# Mutating an antibody Fv against a 4Fe-4S ferredoxin-type protein

Target, a 4Fe-4S ferredoxin-type domain-containing protein from Chloroflexota (possibly one domain of it): MPDHPTPIKIPQVDEERCQVCRKCVARKVCRVKAIVAIDPGEPPFVDASLCYGCLVCVPACPYEAIVV

Starting antibody Fv: VH: DVKLVESGGGLVKLGGSLKLSCAASGFTFSDYWMSWVRQTPEKRLELVAVISQGGLDKYYPDTVKGRFTISRDNAQNTLYLQMSSLKSEDTALYYCARLVIDYGMAMDYWGQGTTLTVSS VL: DVVMTQTPLSLPVSLGDQASISCRSSQSFDDDYLGDYLHWYLQKPGQSPKLLIYKASNRASGVPDRFSGSGSGTDFTLKISRVEAEDLGVYFCSQSLFLLPTFGGGTKLEIK

Folding the sequences together gives this model.
């Protein structure tokens, strides 16, 4: 079983703020690809099993849709 | 051209309250995350609060959480810090600073600071 | 919280010497993440801090090219190739990961 640190704070996507951008900047800056978009036209979500909690995605979204 | 001017500091008794202001000019205030940073008498720098462009999101270290509230008025180009339940360790020089997302959230401009002294 | 440890705490130099200041982070998150969020500030006597280097190695506007930053992982270095009198003051490193920046304890650059 791979061992990775559990992040202290996991961000969440605020679906009311999210504009469902085609080129989501918050997803682009996440080097572990923890912000997952499955269905077109729906907001992404954060996969807690992948996220290290660095929170660089939070200021990256111009719509403030990534919250802690 | 960018200017940040803090005000509202003073002498306050233990457990008291004080509100700091920071007047911003020379840039589009609402485009930037803003912060308050304090410098202790020992000259250590400590972040006190950050606030998003629209003011929807605010973050604090545990040392001030529940006692301090950052806010902004984008129509007035002003940043605020409401402080309550003040402790002696809150004695410091308080700066406001502009955060730049493209610089990795570096603080590219700082004000001159305003001094808070908490007396016992 | 991420602790930033600077060494030395005081750095006496002669004018024209090279100076080197180290900054180490208590948390290693990923190879290069910290570099993109590692910054240096200079506080000259009686002044507020000013941004010197952002994202480990980028000079802020108006900063002379005798200042350079480098490093990766948890270990970062600020170098001044030829110290001038105007370089005196306290140098702080800072990291801006996790939304709440933290600062090193400072390194006082002094002549002599």
């Amino acid at each position: 079983m791979p061992d990775h640190p559990t992040p202290i704070k996991i961000p969440q996507v605020d679906e009311e703020r999210c504009q469902v951008c085609r080129k989501c900047v918050a997803r682009k800056v996440c080097r572990v690809k923890a912000i997952v978009a499955i269905d077109p036209g729906e907001p992404p979500f954060v996969d807690a099993s992948l996220c290290y909690g660095c929170l660089v995605c939070v200021p990256a979204c111009p719509y403030e849709a990534i919250v802690v | 051209d960018v200017k940040l001017v803090e005000s509202g500091g003073g002498l306050v008794k233990l457990g008291g309250s004080l509100k700091l202001s920071c007047a911003a000019s020379g840039f589009t205030f609402s485009d930037y995350w803003m912060s308050w940073v304090r410098q202790t008498p020992e000259k250590r720098l400590e972040l006190v609060a950050v606030i998003s462009q629209g003011g929807l999101d605010k973050y604090y270290p545990d040392t001030v959480k529940g006692r301090f509230t950052i806010s902004r008025d984008n129509a007035q180009n002003t940043l605020y810090l409401q402080m309550s339940s003040l402790k002696s360790e809150d004695t410091a020089l308080y700066y406001c600073a502009r955060l730049v997302i493209d610089y990795g959230m570096a603080m590219d401009y700082w004000g001159q600071g305003t001094t808070l002294t908490v007396s016992s | 919280d991420v602790v930033m440890t600077q060494t030395p705490l005081s750095l006496p130099v002669s004018l024209g010497d090279q100076a080197s200041i180290s900054c180490r982070s208590s948390q290693s998150f990923d190879d290069d993440y910290l570099g993109d969020y590692l910054h240096w500030y200079l506080q000259k006597p009686g002044q507020s801090p000013k941004l010197l280097i952002y994202k480990a190695s980028n000079r802020a506007s108006g900063v002379p090219d005798r200042f350079s930053g480098s490093g990766s992982g948890t270990d970062f270095t600020l170098k001044i190739s030829r110290v001038e009198a105007e370089d005196l003051g306290v140098y702080f490193c800072s990291q801006s990961l996790f939304l709440l920046p933290t600062f090193g304890g400072g390194t006082k650059l002094e002549i002599k």

The site includes helical residues of the target, among them Val29, Val56, Val58, Pro59 and Ala60, together with loops that carry Asp14, Arg17, Arg31, Tyr52 to Leu55, Glu64, Val67 and Val68. Antibody residues are marked VH or VL and numbered sequentially along each chain, not by an antibody scheme. Residues without a chain label belong to the target.

All structures and effects on binding described here are computed predictions, not laboratory measurements. The starting design, which serves as the first best design so far, has no reliably predicted position on the target.

## 1. VH L56M and VL Y37D

The variant carrying VH L56M in CDR-H2 and VL Y37D in CDR-L1 is predicted to bind less tightly than the starting design. The first mutation trades a branched hydrophobic side chain for a flexible one, and the second replaces an aromatic ring with a negative charge. Neither design docks reliably, so contacts cannot explain the decline. The pair is discarded.

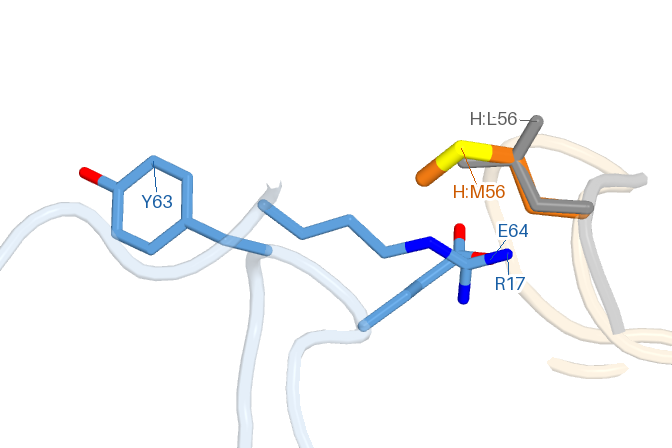
VH L56M near the target's Arg17, Tyr63 and Glu64, with the old side chain in gray, the new one in orange and target residues in blue. Dashes in these pictures mark polar contacts in a single prediction; a bond that most other predictions lack is treated as absent in the text.

## 2. VH S52H and VL D32E

The modelled effect of VH S52H with VL D32E is unfavorable. Histidine puts a ring in place of a small hydroxyl side chain in CDR-H2, while glutamate lengthens an acidic side chain in CDR-L1. The binding geometry is uncertain before and after, and neither mutation can be singled out. The starting design stays.

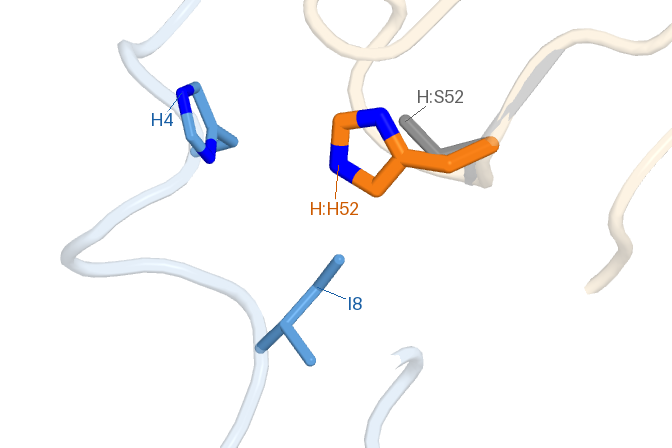
VH S52H with the target's His4 and Ile8, the old binder superimposed on the new pose.

## 3. VH G55N and VH L56R

Introduced into the best design so far, VH G55N and VH L56R leave predicted binding about the same. They add an amide and a positive charge at adjacent CDR-H2 positions, but the Fv still finds no well-defined placement. Neither is retained.

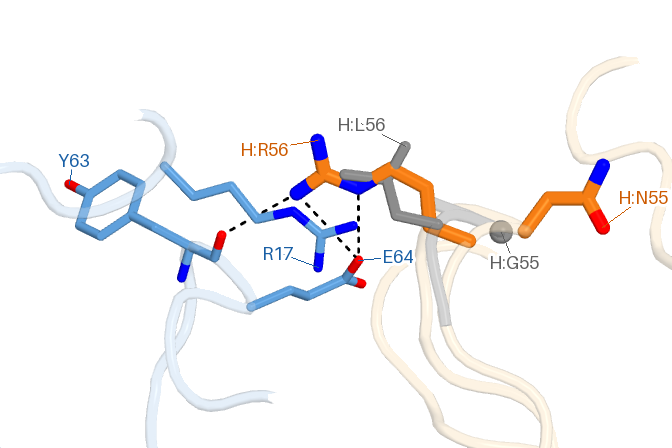
VH G55N and VH L56R near the target's Arg17, Tyr63 and Glu64.

## 4. VH L56Y

With VH L56Y alone, the complex is expected to form about as readily as before. Tyrosine offers a ring and a hydroxyl to CDR-H2, but without a dependable pose no partner can be assigned to either. VH Leu56 remains.

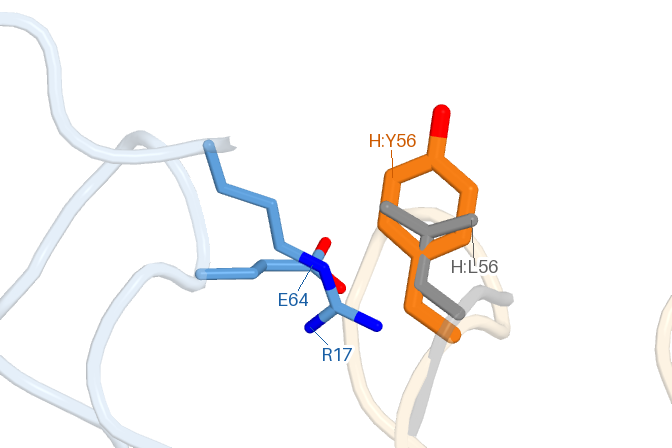
VH L56Y near the target's Arg17 and Glu64.

## 5. VL F29M

The VL F29M variant is predicted to bind about as tightly as the best design so far. Exchanging this CDR-L1 aromatic for a flexible hydrophobic side chain leaves the docking unresolved, and the mutation is dropped.

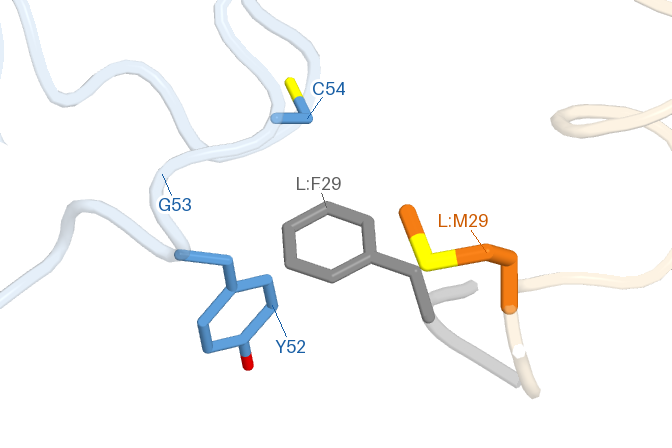
VL F29M near the target's Tyr52, Gly53 and Cys54.

## 6. VH G54T

For VH G54T, the computed effect on binding is favorable. The Fv, previously without a settled position, now docks with confidence. VH Thr54 in CDR-H2 rests against Glu64 and hydrogen bonds to it through both backbone and side chain. Glycine has no hydroxyl to offer a carboxylate and leaves a loop more flexible, so threonine probably both supplies an anchor and steadies the loop. This variant becomes the best design so far.

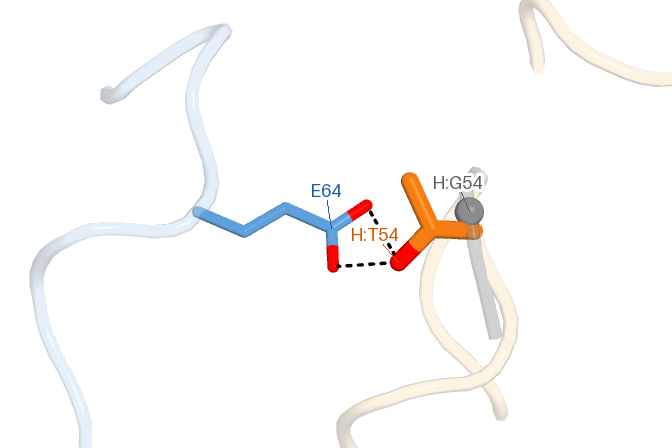
VH G54T beside the target's Glu64.

## 7. VL Y33E

Placed in the best design so far, VL Y33E impairs predicted binding. VL Tyr33 in CDR-L1 lies against Arg31 and Cys54, whereas the glutamate variant has no trustworthy pose. Although glutamate could in principle pair with Arg31, the result suggests that this position needs nonpolar surface more than another charge in an already acidic loop. The mutation is rejected.

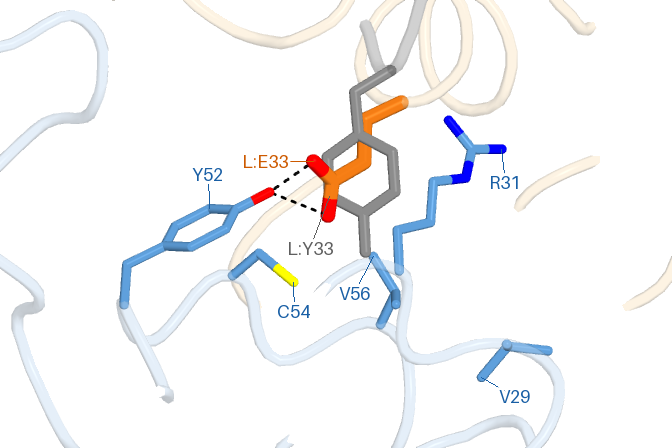
VL Y33E with the target's Val29, Arg31, Tyr52, Cys54 and Val56.

## 8. VH L56I and VL Y37F

After VH L56I and VL Y37F, the complex is expected to form less readily. Beforehand, VH Leu56 touches Arg17 and VL Tyr37 touches Val56; afterward, the docking is uncertain. Both mutations are conservative, one moving a branch point and the other removing a hydroxyl. Either could be responsible, and neither is kept.

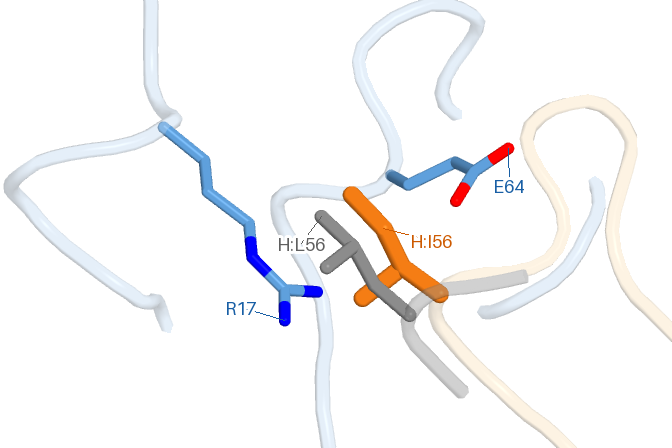
VH L56I near the target's Arg17 and Glu64.

## 9. VL F98W

The VL F98W variant is predicted to bind about as tightly as the best design so far. VL Phe98 in CDR-L3 lies against Gly53 and Cys54 and makes a main-chain hydrogen bond with Cys54. Tryptophan retains only the packing against Cys54. The contacts do not explain why those losses cost so little. VL Phe98 stays.

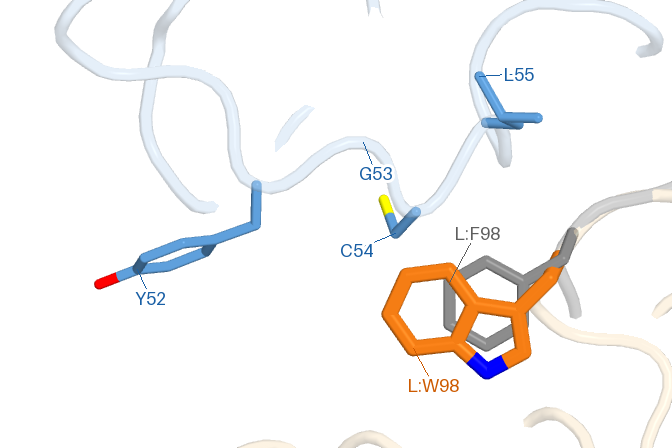
VL F98W with the target's Tyr52, Gly53, Cys54 and Leu55.

## 10. VH I101F

The modelled effect of VH I101F is favorable. In CDR-H3, isoleucine reaches only Pro59, while phenylalanine spans Val29, Pro59 and Ala60. These helical residues form a nonpolar patch, and the larger ring probably helps by shielding more of it from water. The mutation joins VH G54T in the best design so far.

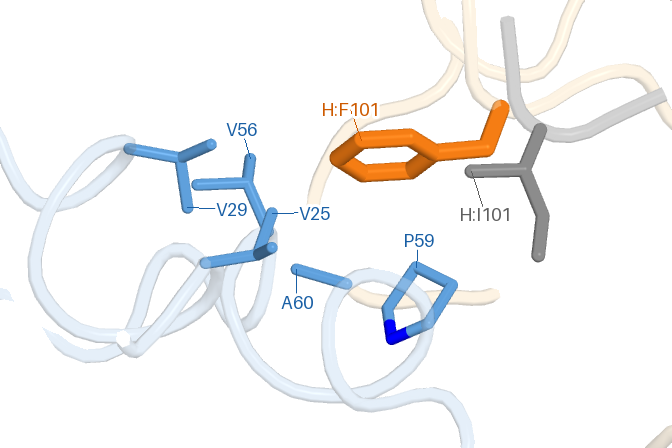
VH I101F with the target's Val25, Val29, Val56, Pro59 and Ala60.

## 11. VH D57N

Swapped into the best design so far, VH D57N does not appreciably alter predicted binding. VH Asp57 in CDR-H2 forms a salt bridge with Arg17 but also sits near the like charge of Glu64. Asparagine removes that repulsion and reduces the salt bridge to a hydrogen bond, while VH Tyr59 gains contact with Val58. The gains and the loss appear to cancel, and the mutation is not adopted.

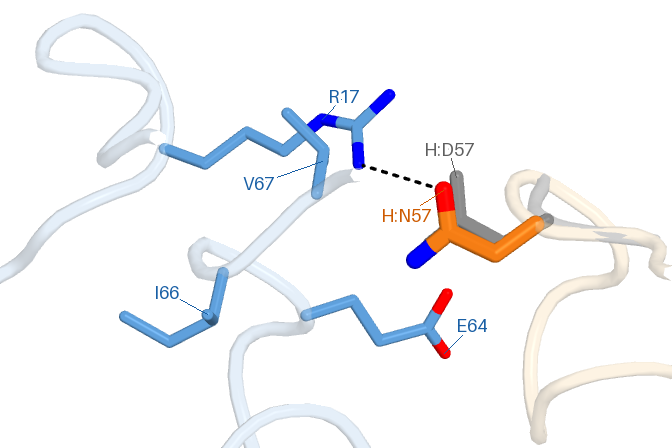
VH D57N with the target's Arg17, Glu64, Ile66 and Val67.

## 12. VH S52N

With VH S52N, the complex is expected to form far less readily. VH Ser52 sits against Glu64 and hydrogen bonds to it, and with asparagine the Fv loses its defined placement. An amide can also donate hydrogen bonds, so the likely difficulty is size or geometry. That reading fits the decline with histidine in trial 2, although that variant carries a second mutation. Serine is retained.

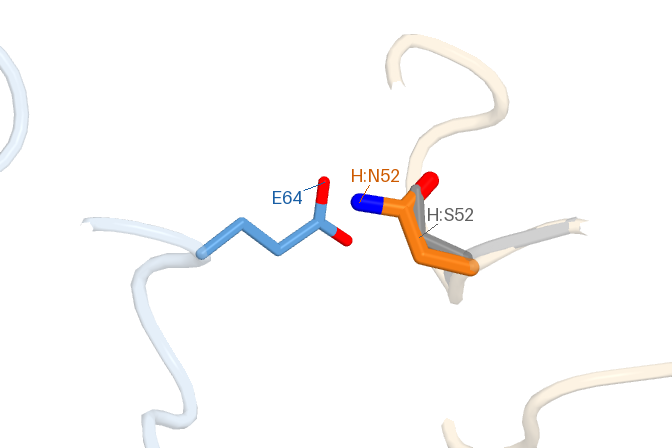
VH S52N beside the target's Glu64, the variant superimposed on the earlier design's pose.

## 13. VL L97Y

The VL L97Y variant is predicted to bind far less tightly than the best design so far. VL Leu97 in CDR-L3 only grazes Cys54 and Val56, yet tyrosine leaves no reliable pose. Such light contacts do not account for so large a loss; the ring may crowd the interface or distort neighboring loops. The mutation is discarded.

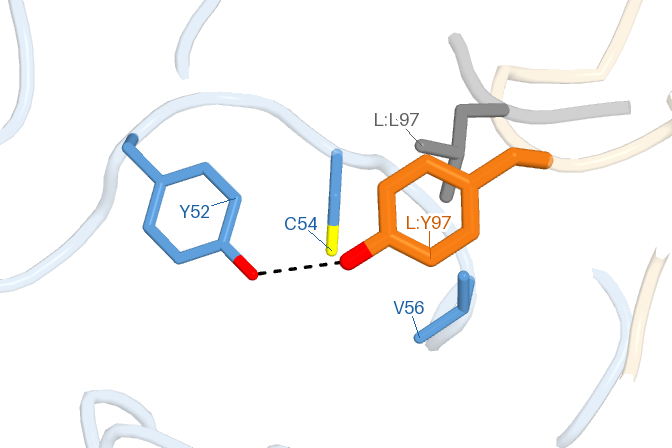
VL L97Y with the target's Tyr52, Cys54 and Val56.

## 14. VH D57L

For VH D57L, the computed effect is favorable. Leucine gives up the aspartate's salt bridge to Arg17, removes the repulsion with Glu64, and nestles against Glu64 and Val67. VH Leu56 also gains contact with Glu64, and VH Tyr59 with Val58.

Asparagine in trial 11 likewise removes the charge and brings in VH Tyr59, with no net predicted gain. The added nonpolar packing is therefore the likelier source of the improvement. VH D57L is carried forward.

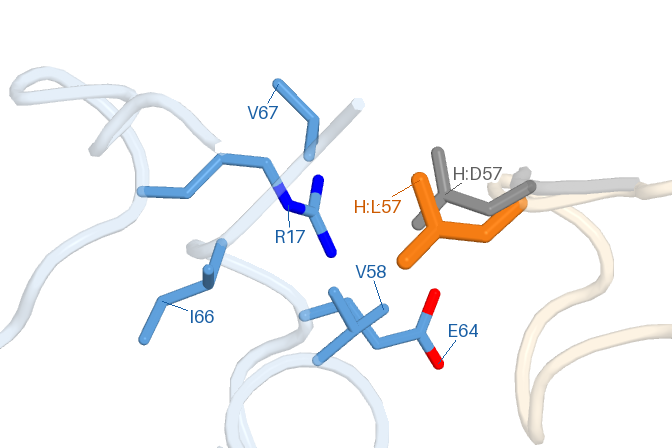
VH D57L with the target's Arg17, Val58, Glu64, Ile66 and Val67.

## 15. VH L56Y and VL Y33L

Introduced together, VH L56Y and VL Y33L boost predicted binding. VH Tyr56 preserves the leucine's contacts with Arg17 and Glu64 and adds a hydrogen bond to Asp14. VL Leu33 preserves the tyrosine's contacts with Arg31 and Cys54 and also reaches Tyr52. Elsewhere, VH Phe101 loses a contact with Val25.

Either mutation could contribute. VH L56Y alone is neutral in trial 4, but that design lacks a settled pose, so the comparison does not apportion the gain. Both enter the best design so far.

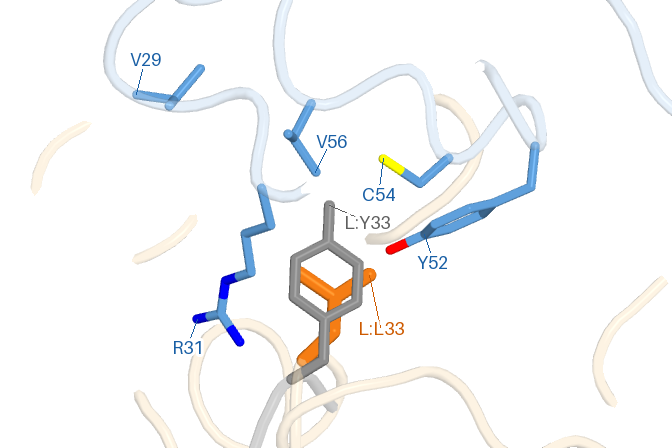
VL Y33L with the target's Val29, Arg31, Tyr52, Cys54 and Val56.

## 16. VH Y56D and VL D36E

After VH Y56D and VL D36E, the complex is expected to form far less readily. VH Asp56 still touches Arg17 and gains a salt bridge to it, but loses the Asp14 hydrogen bond and places a negative charge near Glu64 instead of packing there. In CDR-L1, VL Asp36 forms a salt bridge with Arg31, whereas the longer glutamate scarcely contacts it. VH Tyr59 also loses its hydrogen bond to the Val68 backbone. The new ion pair apparently cannot offset these losses, though each mutation's share is unknown. Both are rejected.

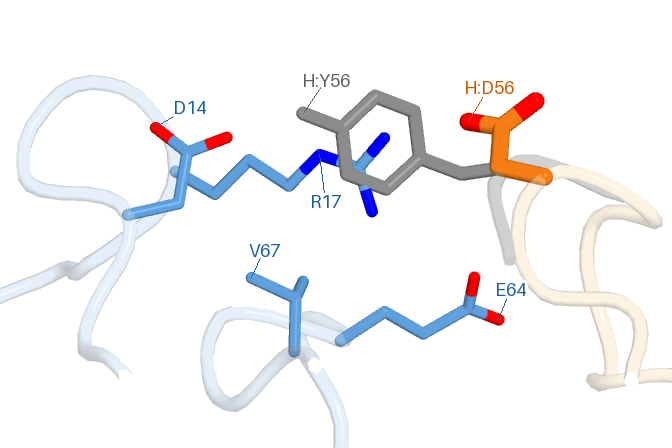
VH Y56D with the target's Asp14, Arg17, Glu64 and Val67.

## 17. VL F98Y

The VL F98Y variant is predicted to bind about as tightly as the best design so far. Tyrosine reproduces phenylalanine's packing against Gly53 and Cys54 and its main-chain hydrogen bond, and the added hydroxyl gains no target partner. Together with trial 9, this suggests tolerance for different aromatic rings. VL Phe98 is kept.

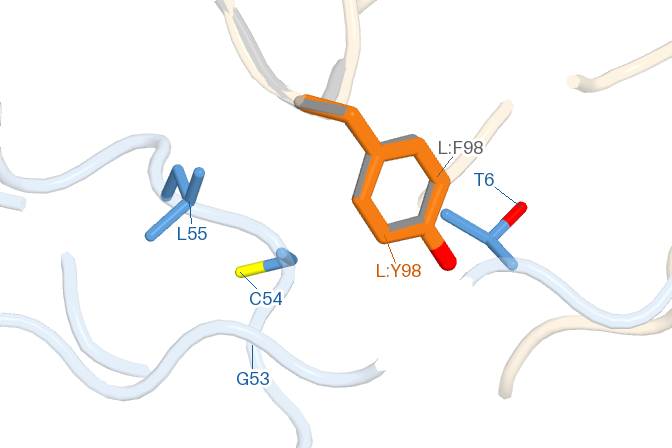
VL F98Y with the target's Thr6, Gly53, Cys54 and Leu55.

## The final design and what the predictions favor

The best design overall comes from trial 15 and carries VH G54T, L56Y, D57L and I101F with VL Y33L. It has a confidently modelled interface and is predicted to bind far better than the starting design.

Final sequence: VH: DVKLVESGGGLVKLGGSLKLSCAASGFTFSDYWMSWVRQTPEKRLELVAVISQTGYLKYYPDTVKGRFTISRDNAQNTLYLQMSSLKSEDTALYYCARLVFDYGMAMDYWGQGTTLTVSS VL: DVVMTQTPLSLPVSLGDQASISCRSSQSFDDDLLGDYLHWYLQKPGQSPKLLIYKASNRASGVPDRFSGSGSGTDFTLKISRVEAEDLGVYFCSQSLFLLPTFGGGTKLEIK

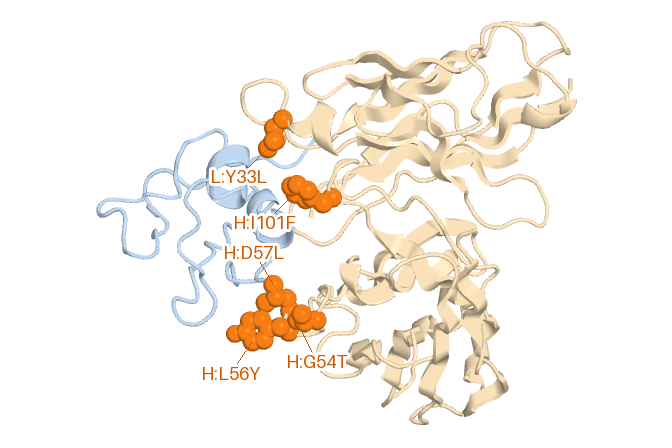
The final complex, with the target in pale blue, the binder in pale orange and side chains that differ from the start as orange spheres.

The predictions favor small hydrogen-bond donors around Glu64, supplied by VH Ser52, VH Thr54 and the backbone of VH Gln53. Beside them, they favor uncharged packing: leucine at VH 57 against Val67 and, as part of a paired change, tyrosine at VH 56 reaching Asp14. VH Tyr59 extends this edge to Val58 and Val68.

The nonpolar surface from Leu55 to Ala60 suits hydrophobic and aromatic side chains. Phenylalanine is preferred to isoleucine at VH 101, with VH Trp33, VH Met105, VL Tyr37 and VL Leu99 completing the cover. Around Arg31, Tyr52 and Cys54, the favored design has leucine at VL 33, an aromatic at VL 98, a salt bridge from VL Asp36 and hydrogen bonds from VL Asp30 and the VL Asp31 backbone.

The predictions argue against enlarging VH Ser52, placing tyrosine at VL 97 or putting glutamate at VL 33. They also suggest avoiding acidic side chains at VH 56 and VH 57, where a salt bridge to Arg17 comes with a like charge next to Glu64.